# Reading the interface between a minibinder and a RelE/StbE toxin

The starting design is a 68-residue minibinder that lays its first helix against a largely helical face of its target, a bacterial RelE/StbE family addiction module toxin.

Target sequence: MYEVMTTKHFDKRLAGLPVNLQKRIVGKILEVAADPYAPNNNLKKLQGTQGYRLRVGDWRIIYELQDERLVMLVLEIDSRGGIYK

Starting binder sequence: NVFPPWILILVMAYKMQGNSAEQILEKLKARPELTRKQKLDGADIIANLFDLSDEEARRFKQIAKDSN

Predicted complex (target, then binder):
């Protein structure tokens, strides 16, 4: 299982959401960290970077995988369609 | 009504690994880098995730408080 690390930016935005949504998003992040290269229709590799996009409902989570450190670094969270601009 | 994200992530990771509420509390107590407040937040998160009764939640918080 990869260790999940987060940025201050992600933490601040996550903490502003309702607790049930926080638990849902964190649960999905941890599912990815358990096997980051398993087939998953909600993941998309971002070409030309170490970045990936995970979709959770109306939310996008941007993260990187640091395979040498076994770290999943969660960088950003945003709502799809600008619901929480 | 806000769980600190890094404590939420840590507790949920322990739960996903198959740990019980009691085992997670002991793992938090064993981490010297965690403050008393972070351990108390962890106990609150455990109580929420495992749907602990009010009595059990108070017991978990007391155990976290005494972990100095």
């Amino acid at each position: 299982m990869y260790e999940v690390m987060t940025t201050k930016h992600f933490d601040k935005r996550l903490a502003g959401l309702p607790v049930n949504l926080q638990k849902r998003i964190v649960g999905k992040i941890l599912e990815v960290a358990a096997d980051p290269y398993a087939p998953n229709n909600n993941l998309k590799k971002l070409q030309g970077t170490q970045g990936y996009r995970l979709r959770v409902g109306d939310w996008r989570i941007i993260y990187e995988l640091q395979d040498e450190r076994l770290v999943m670094l969660v960088l950003e969270i945003d709502s799809r369609g600008g619901i929480y601009k | 009504n806000v769980f600190p994200p890094w404590i939420l992530i840590l507790v949920m990771a322990y739960k996903m690994q198959g740990n019980s509420a009691e085992q997670i509390l002991e793992k938090l107590k064993a981490r010297p880098e965690l403050t008393r407040k972070q351990k108390l937040d962890g106990a609150d998160i455990i109580a929420n995730l495992f749907d602990l009764s009010d009595e059990e939640a108070r017991r978990f918080k007391q155990i976290a408080k005494d972990s100095n």

Along that helix, the binder's Pro5, Leu8, Ile9, Met12, Ala13 and Met16 meet the toxin. Val2 and Phe3 join in from the loop before it, while Asn48 and Leu49, in the binder's third helix, reach target Lys23.

All structures and binding outcomes here are computational estimates, and none has been measured. Each trial makes one replacement in the best binder so far, called the parent, and is judged against it.

## The N-terminal loop and the helices that face the toxin

Val2 rests against target Ala15, so what happens when its side chain is removed by changing Val2 to Gly? Predicted binding becomes much stronger, and this variant is the new parent. Gly2 forms backbone-to-backbone hydrogen bonds with target Ala15 and Leu17, and the binder's Phe3 gains a backbone hydrogen bond to target Gln22. Glycine can adopt conformations that branched valine resists, which probably lets the loop settle closer.

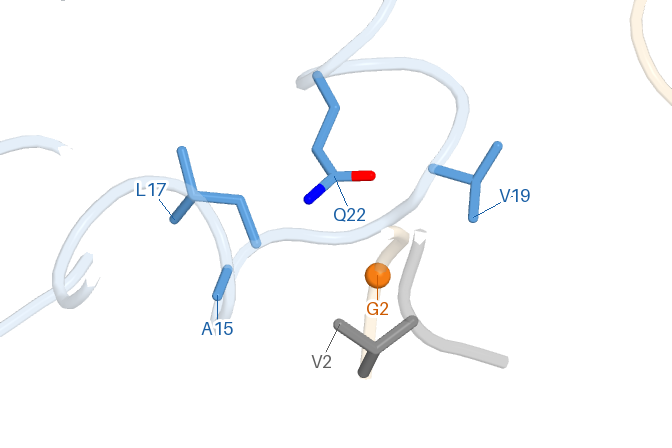
Val2 to Gly near target Ala15, Leu17, Val19 and Gln22, with the old side chain in gray, the new residue in orange and target residues in blue. Dashes in these pictures mark polar contacts in a single prediction; only those that persist from model to model count as bonds in the text.

In the first helix, Ile9 touches target Val4 and Val26. How does this nonpolar patch respond to changing Ile9 to Tyr? The replacement is computed to be strongly unfavorable, and the binder can no longer be placed reliably. A long ring with a polar tip may fit poorly where a compact hydrocarbon sits.

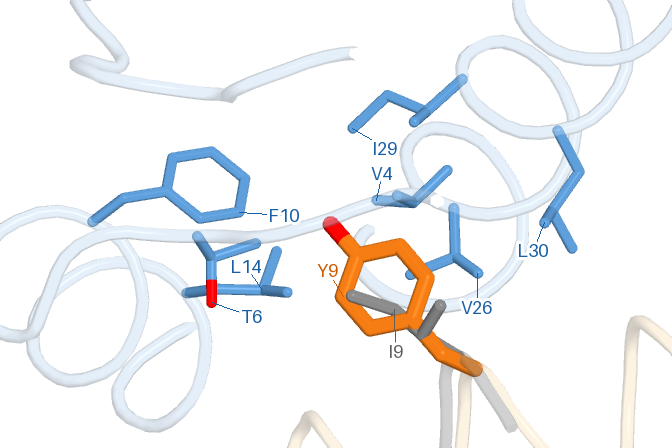
Ile9 to Tyr among target residues including Val4, Phe10, Val26 and Leu30.

At the tip of the chain, Asn1 only grazes target Ala15, Gly16, Leu17 and Val19. Does lengthening Asn1 to Gln matter? Predicted binding is essentially unchanged, so the parent keeps Asn1. Glutamine brushes most of the same residues, and neither amide seems to contribute much.

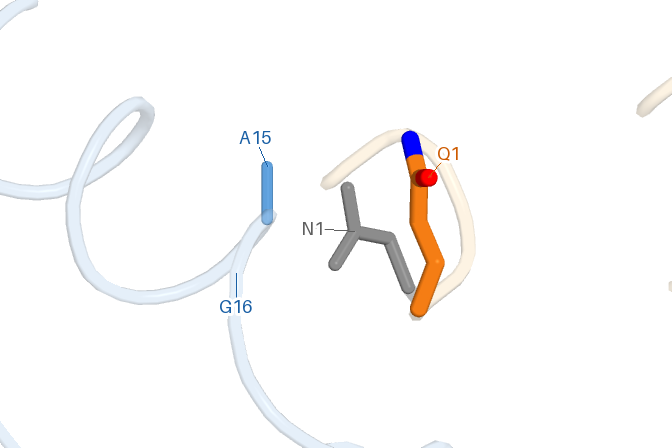
Asn1 to Gln beside target Ala15 and Gly16.

Over in the third helix, Leu49 leans on target Lys23. What comes of changing Leu49 to Tyr? Predicted binding is far weaker, with no dependable arrangement of the complex. Lysine has a hydrocarbon stem beneath its charge, and leucine may match that stem better than a bulky ring does.

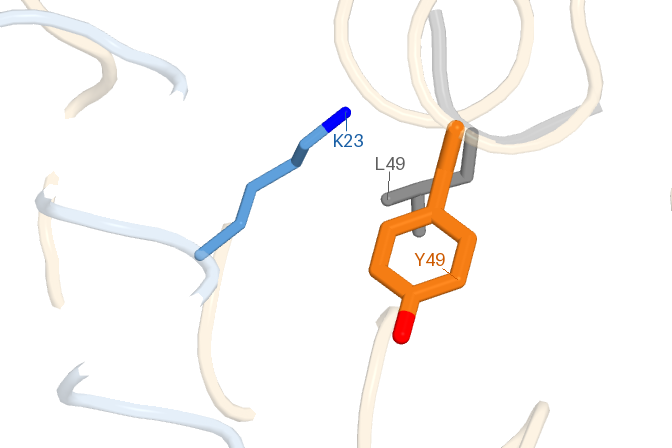
Leu49 to Tyr next to target Lys23.

Pro5, near the start of the first helix, nestles against target Asp11, Leu14 and Ala15. What if we change Pro5 to Lys? This is computed to be highly unfavorable, and the binder's position becomes uncertain. Although lysine could in principle pair with the aspartate, proline's compact shape and restrained backbone probably matter more.

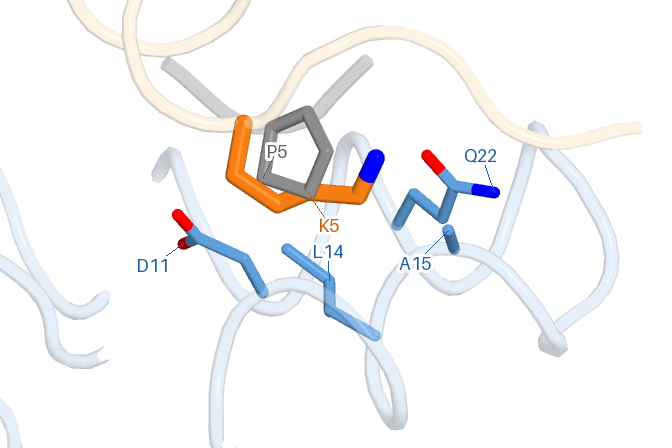
Pro5 to Lys with target Asp11, Leu14, Ala15 and Gln22.

Farther along, Met12 lies across target Lys23 and Val26. What does enlarging Met12 to Trp do? It makes predicted binding much weaker. Tryptophan keeps both partners and adds target Gly27 and Leu30, but the binder's Ala13 loses its own contact with that leucine. The rigid ring may prop the helix away, so that one residue gains contacts at its neighbor's expense.

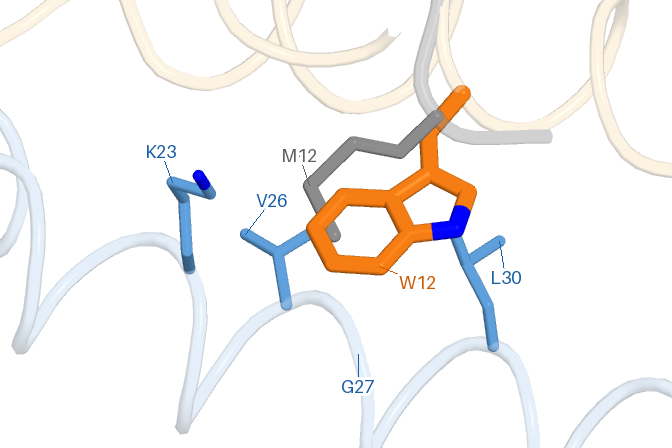
Met12 to Trp against target Lys23, Val26, Gly27 and Leu30.

## Around target Lys23 and away from the contact surface

Ala57 sits in the fourth helix and has no consistent contact with the toxin. Is changing Ala57 to Gly felt at the interface? Predicted binding stays about level, and the parent is retained. Glycine makes no regular contact either, and any loosening of this helix appears to matter little to the complex.

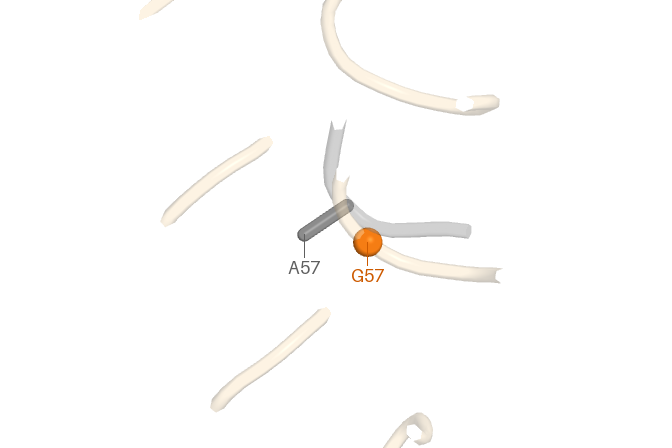
Ala57 to Gly, with no target residue near enough to be drawn.

Return to Met12 and its partners, target Lys23 and Val26. How does the binder fare if we introduce a negative charge, changing Met12 to Glu? The result is computed to be very unfavorable. Glutamate still touches the valine, but loses contact with the lysine and forms no salt bridge. Taken with tryptophan, this suggests a site suited to a flexible, nonpolar side chain of moderate size.

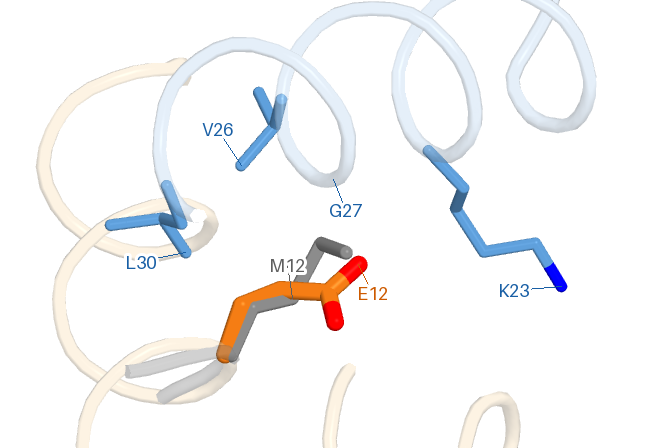
Met12 to Glu facing target Lys23, Val26, Gly27 and Leu30.

Gln17, also in the first helix, has no lasting partner on the target. What does the same charge do here, when we change Gln17 to Glu? There is no appreciable shift in predicted binding, and Gln17 stays. Glutamate also finds no partner, which probably explains why the charge is tolerated.

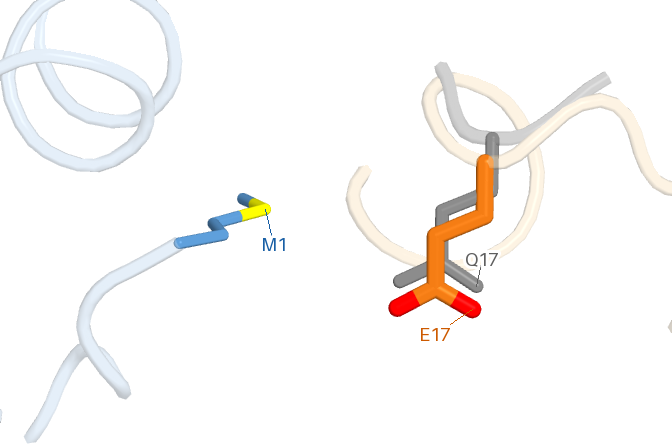
Gln17 to Glu, shown with target Met1.

Asn48 makes a hydrogen bond to target Lys23. What follows from keeping the amide but extending Asn48 to Gln? Predicted binding is far weaker. Glutamine merely skims target Val19 and Lys23, and the hydrogen bond is gone. The extra carbon likely carries the amide out of position.

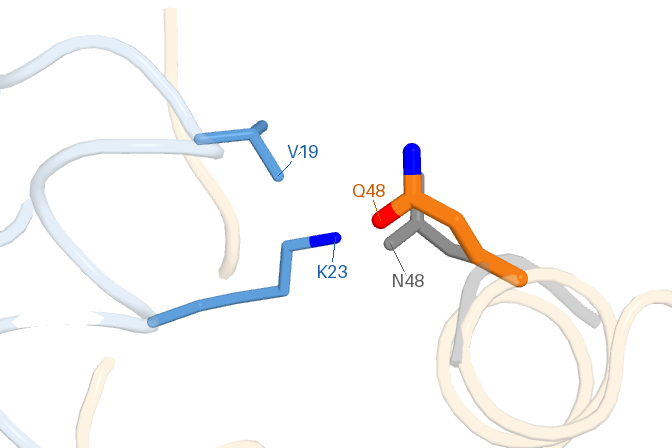
Asn48 to Gln near target Val19 and Lys23.

## The start of the first helix and its surroundings

Consider Pro5 again, with its ring against target Asp11, Leu14 and Ala15. What if we reduce Pro5 to Gly? The replacement is computed to be sharply unfavorable. Glycine makes only faint contact with target Asp11 and Leu14, although the binder's Trp6 gains a backbone hydrogen bond to that aspartate. The bond apparently cannot make up for the ring's fit and rigidity.

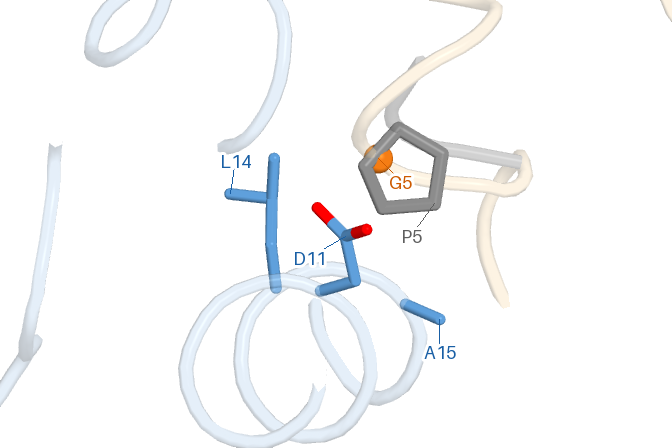
Pro5 to Gly beside target Asp11, Leu14 and Ala15.

And if those same target residues are offered a broad aromatic surface, by changing Pro5 to Trp? Much weaker binding is predicted, and no trustworthy placement emerges. Tryptophan is probably too large for the space that proline occupies, and it also gives up the backbone restraint.

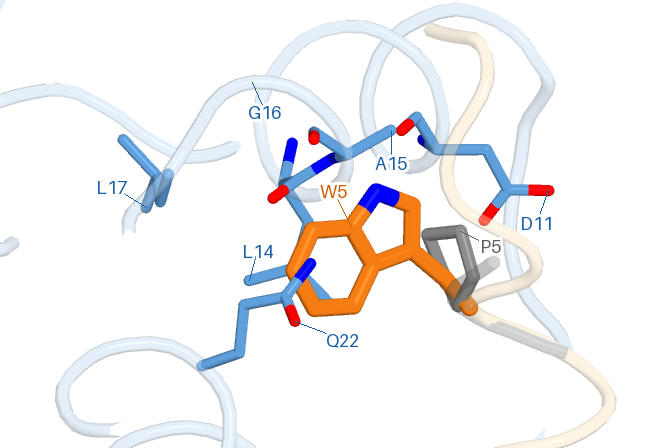
Pro5 to Trp, laid onto the parent's pose, with target residues including Asp11, Leu14, Ala15 and Gln22.

In the adjoining loop, Phe3 rests on target Val19 and makes a backbone hydrogen bond to target Gln22. What is the effect of changing Phe3 to Asp? It is computed to be heavily unfavorable, leaving the bound arrangement unresolved. A short, charged side chain is presumably a poor substitute for a ring covering a nonpolar valine.

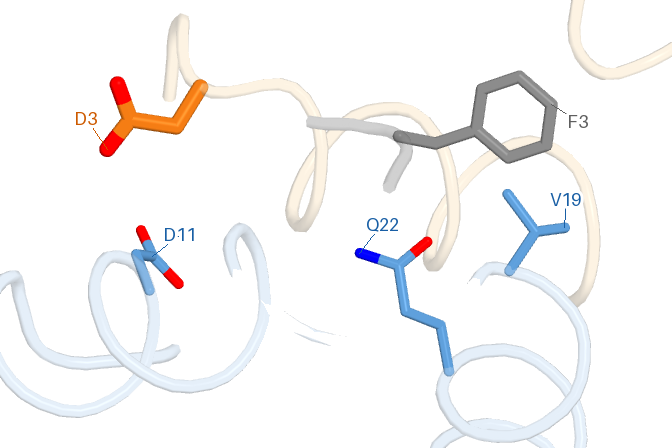
Phe3 to Asp, overlaid on the parent's pose, with target Asp11, Val19 and Gln22.

In the parent's first helix, Leu8 contacts target Gln22 and Val26. Suppose we change Leu8 to Ser: what then? Predicted binding turns out much weaker, and the new contacts cannot be read with confidence. Small, polar serine likely leaves a gap over the valine, and it is also less inclined to form a helix.

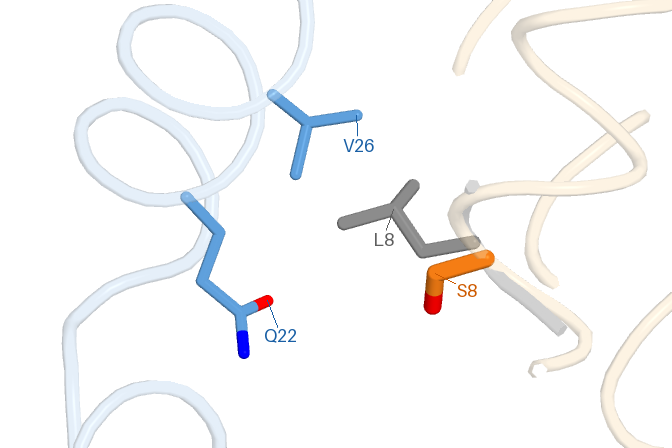
Leu8 to Ser, placed on the parent's pose, with target Gln22 and Val26.

## The rim of the site, from target Lys23 to Asp11

Leu49 lies alongside the positively charged target Lys23. How does changing Leu49 to Asp compare? Predicted binding is weaker, though the loss is smaller than with tyrosine. Aspartate does form a salt bridge with the lysine. That pairing may not repay the cost of stripping water from the charges and giving up leucine's nonpolar contact.

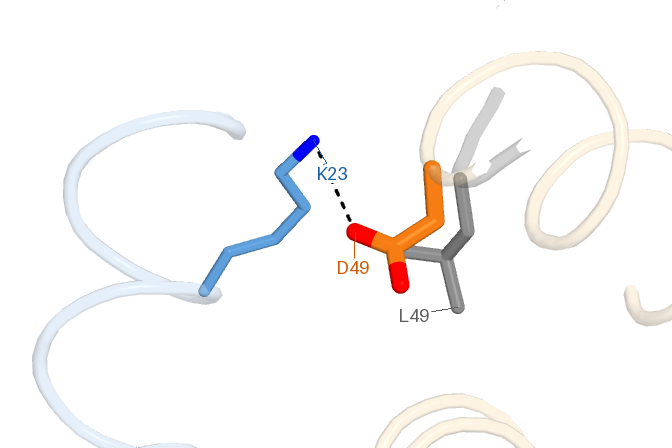
Leu49 to Asp beside target Lys23.

What about changing Pro5 to Tyr, which sets a ring smaller than tryptophan's where proline meets target Asp11, Leu14 and Ala15? This too is computed to be strongly unfavorable, with no reliable model of the complex. Charged, tiny and aromatic replacements all fare poorly, pointing to proline's particular shape and stiffness as the likely requirement.

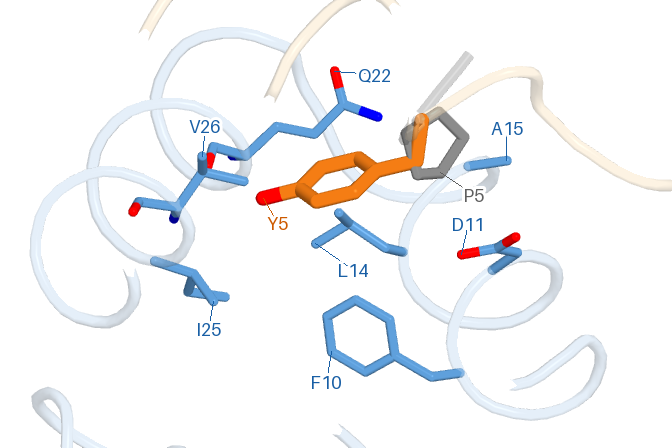
Pro5 to Tyr, superimposed on the parent's pose, among target residues including Phe10, Asp11, Leu14 and Ala15.

Phe3 has its ring on target Val19 and a backbone hydrogen bond to target Gln22. What happens if we keep an aromatic ring, changing Phe3 to His? Predicted binding is again far weaker, and where the binder sits is unclear. Histidine is smaller and more polar, so both replacements here suggest that a broad hydrophobic surface is what counts.

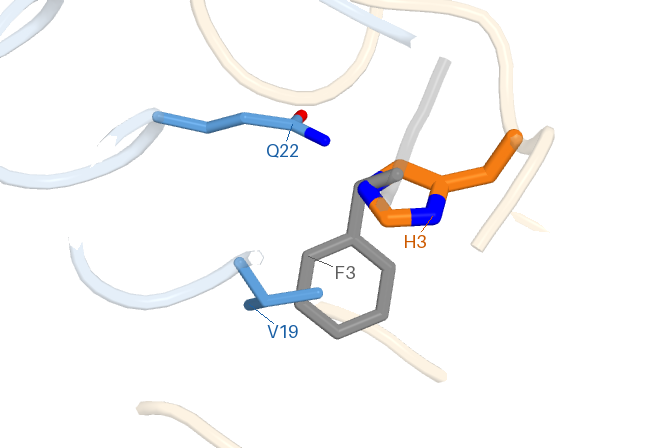
Phe3 to His near target Val19 and Gln22.

Asn48 offers its amide to target Lys23 in a hydrogen bond. How does a nonpolar residue of similar size behave, if we change Asn48 to Ile? The replacement is computed to be very unfavorable and gives no convincing bound structure. Isoleucine's side chain cannot form hydrogen bonds. Together with glutamine, it suggests that both the polar group and its reach matter.

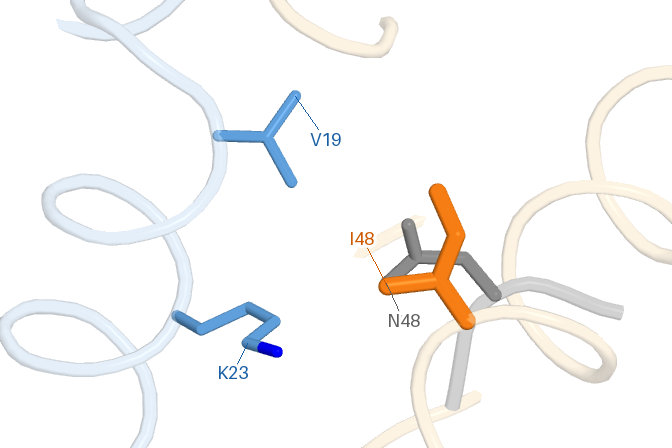
Asn48 to Ile with target Val19 and Lys23.

Trp6, early in the first helix, makes no sustained contact with the target in the parent. What results from changing Trp6 to Lys? Predicted binding is stronger, and the replacement is carried forward. Lys6 lies against target Asp11, forms a salt bridge with it, and makes hydrogen bonds to both the side chain and backbone of target Thr6. Its flexible chain and positive tip probably help by engaging this polar patch without sacrificing an established side-chain contact.

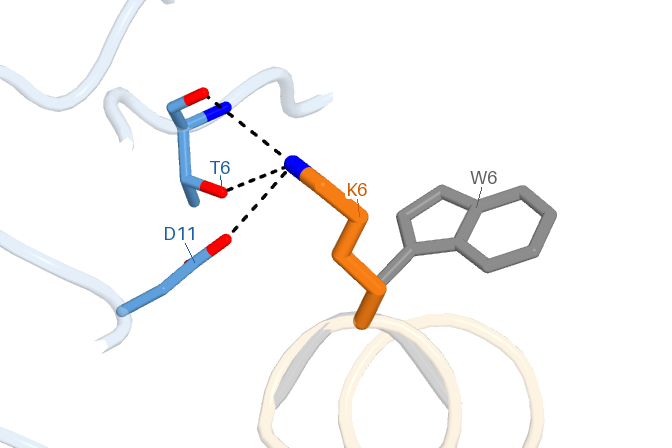
Trp6 to Lys next to target Thr6 and Asp11.

## The interface as a whole

The best design overall combines Val2 to Gly with Trp6 to Lys. Its predicted binding is much stronger than that of the starting design, and its interface is modelled with confidence.

Final binder sequence: NGFPPKILILVMAYKMQGNSAEQILEKLKARPELTRKQKLDGADIIANLFDLSDEEARRFKQIAKDSN

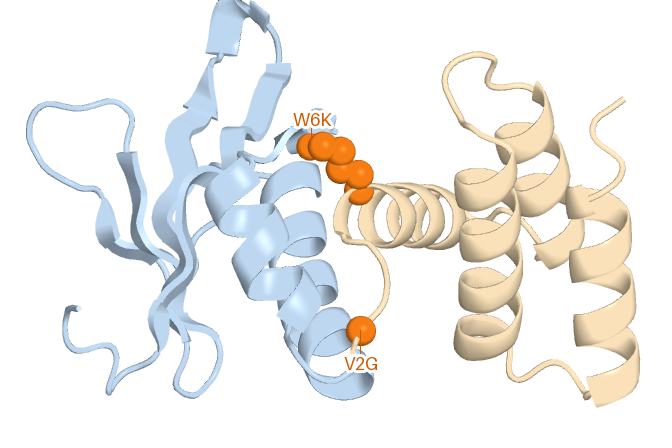
The whole final complex, with the target in pale blue, the binder in pale orange and the replacements Val2 to Gly and Trp6 to Lys as orange spheres.

What, then, does this toxin want from a binder? The predictions favor a closely fitted nonpolar face on the first helix. Compact Pro5 meets target Asp11, Leu14 and Ala15, while Leu8, Ile9 and flexible Met12 gather around target Val26. Ala13 and Met16 continue that face onto target Leu30, though neither is varied here.

Around this core, the predictions favor glycine at binder position 2, whose backbone hydrogen bond to target Ala15 persists in the final design, and a hydrophobic ring at position 3 over target Val19. Lysine at position 6 suits target Thr6 and Asp11. Target Lys23 is best served, among the residues tried, by the short amide of Asn48 and the aliphatic side chain of Leu49.

The replacements at binder positions 1, 17 and 57 make little computed difference. The predictions argue against replacing Pro5, putting bulky aromatics at positions 9, 12 or 49, and trading a fitted nonpolar contact for a polar or charged group, even when an opposite charge lies nearby.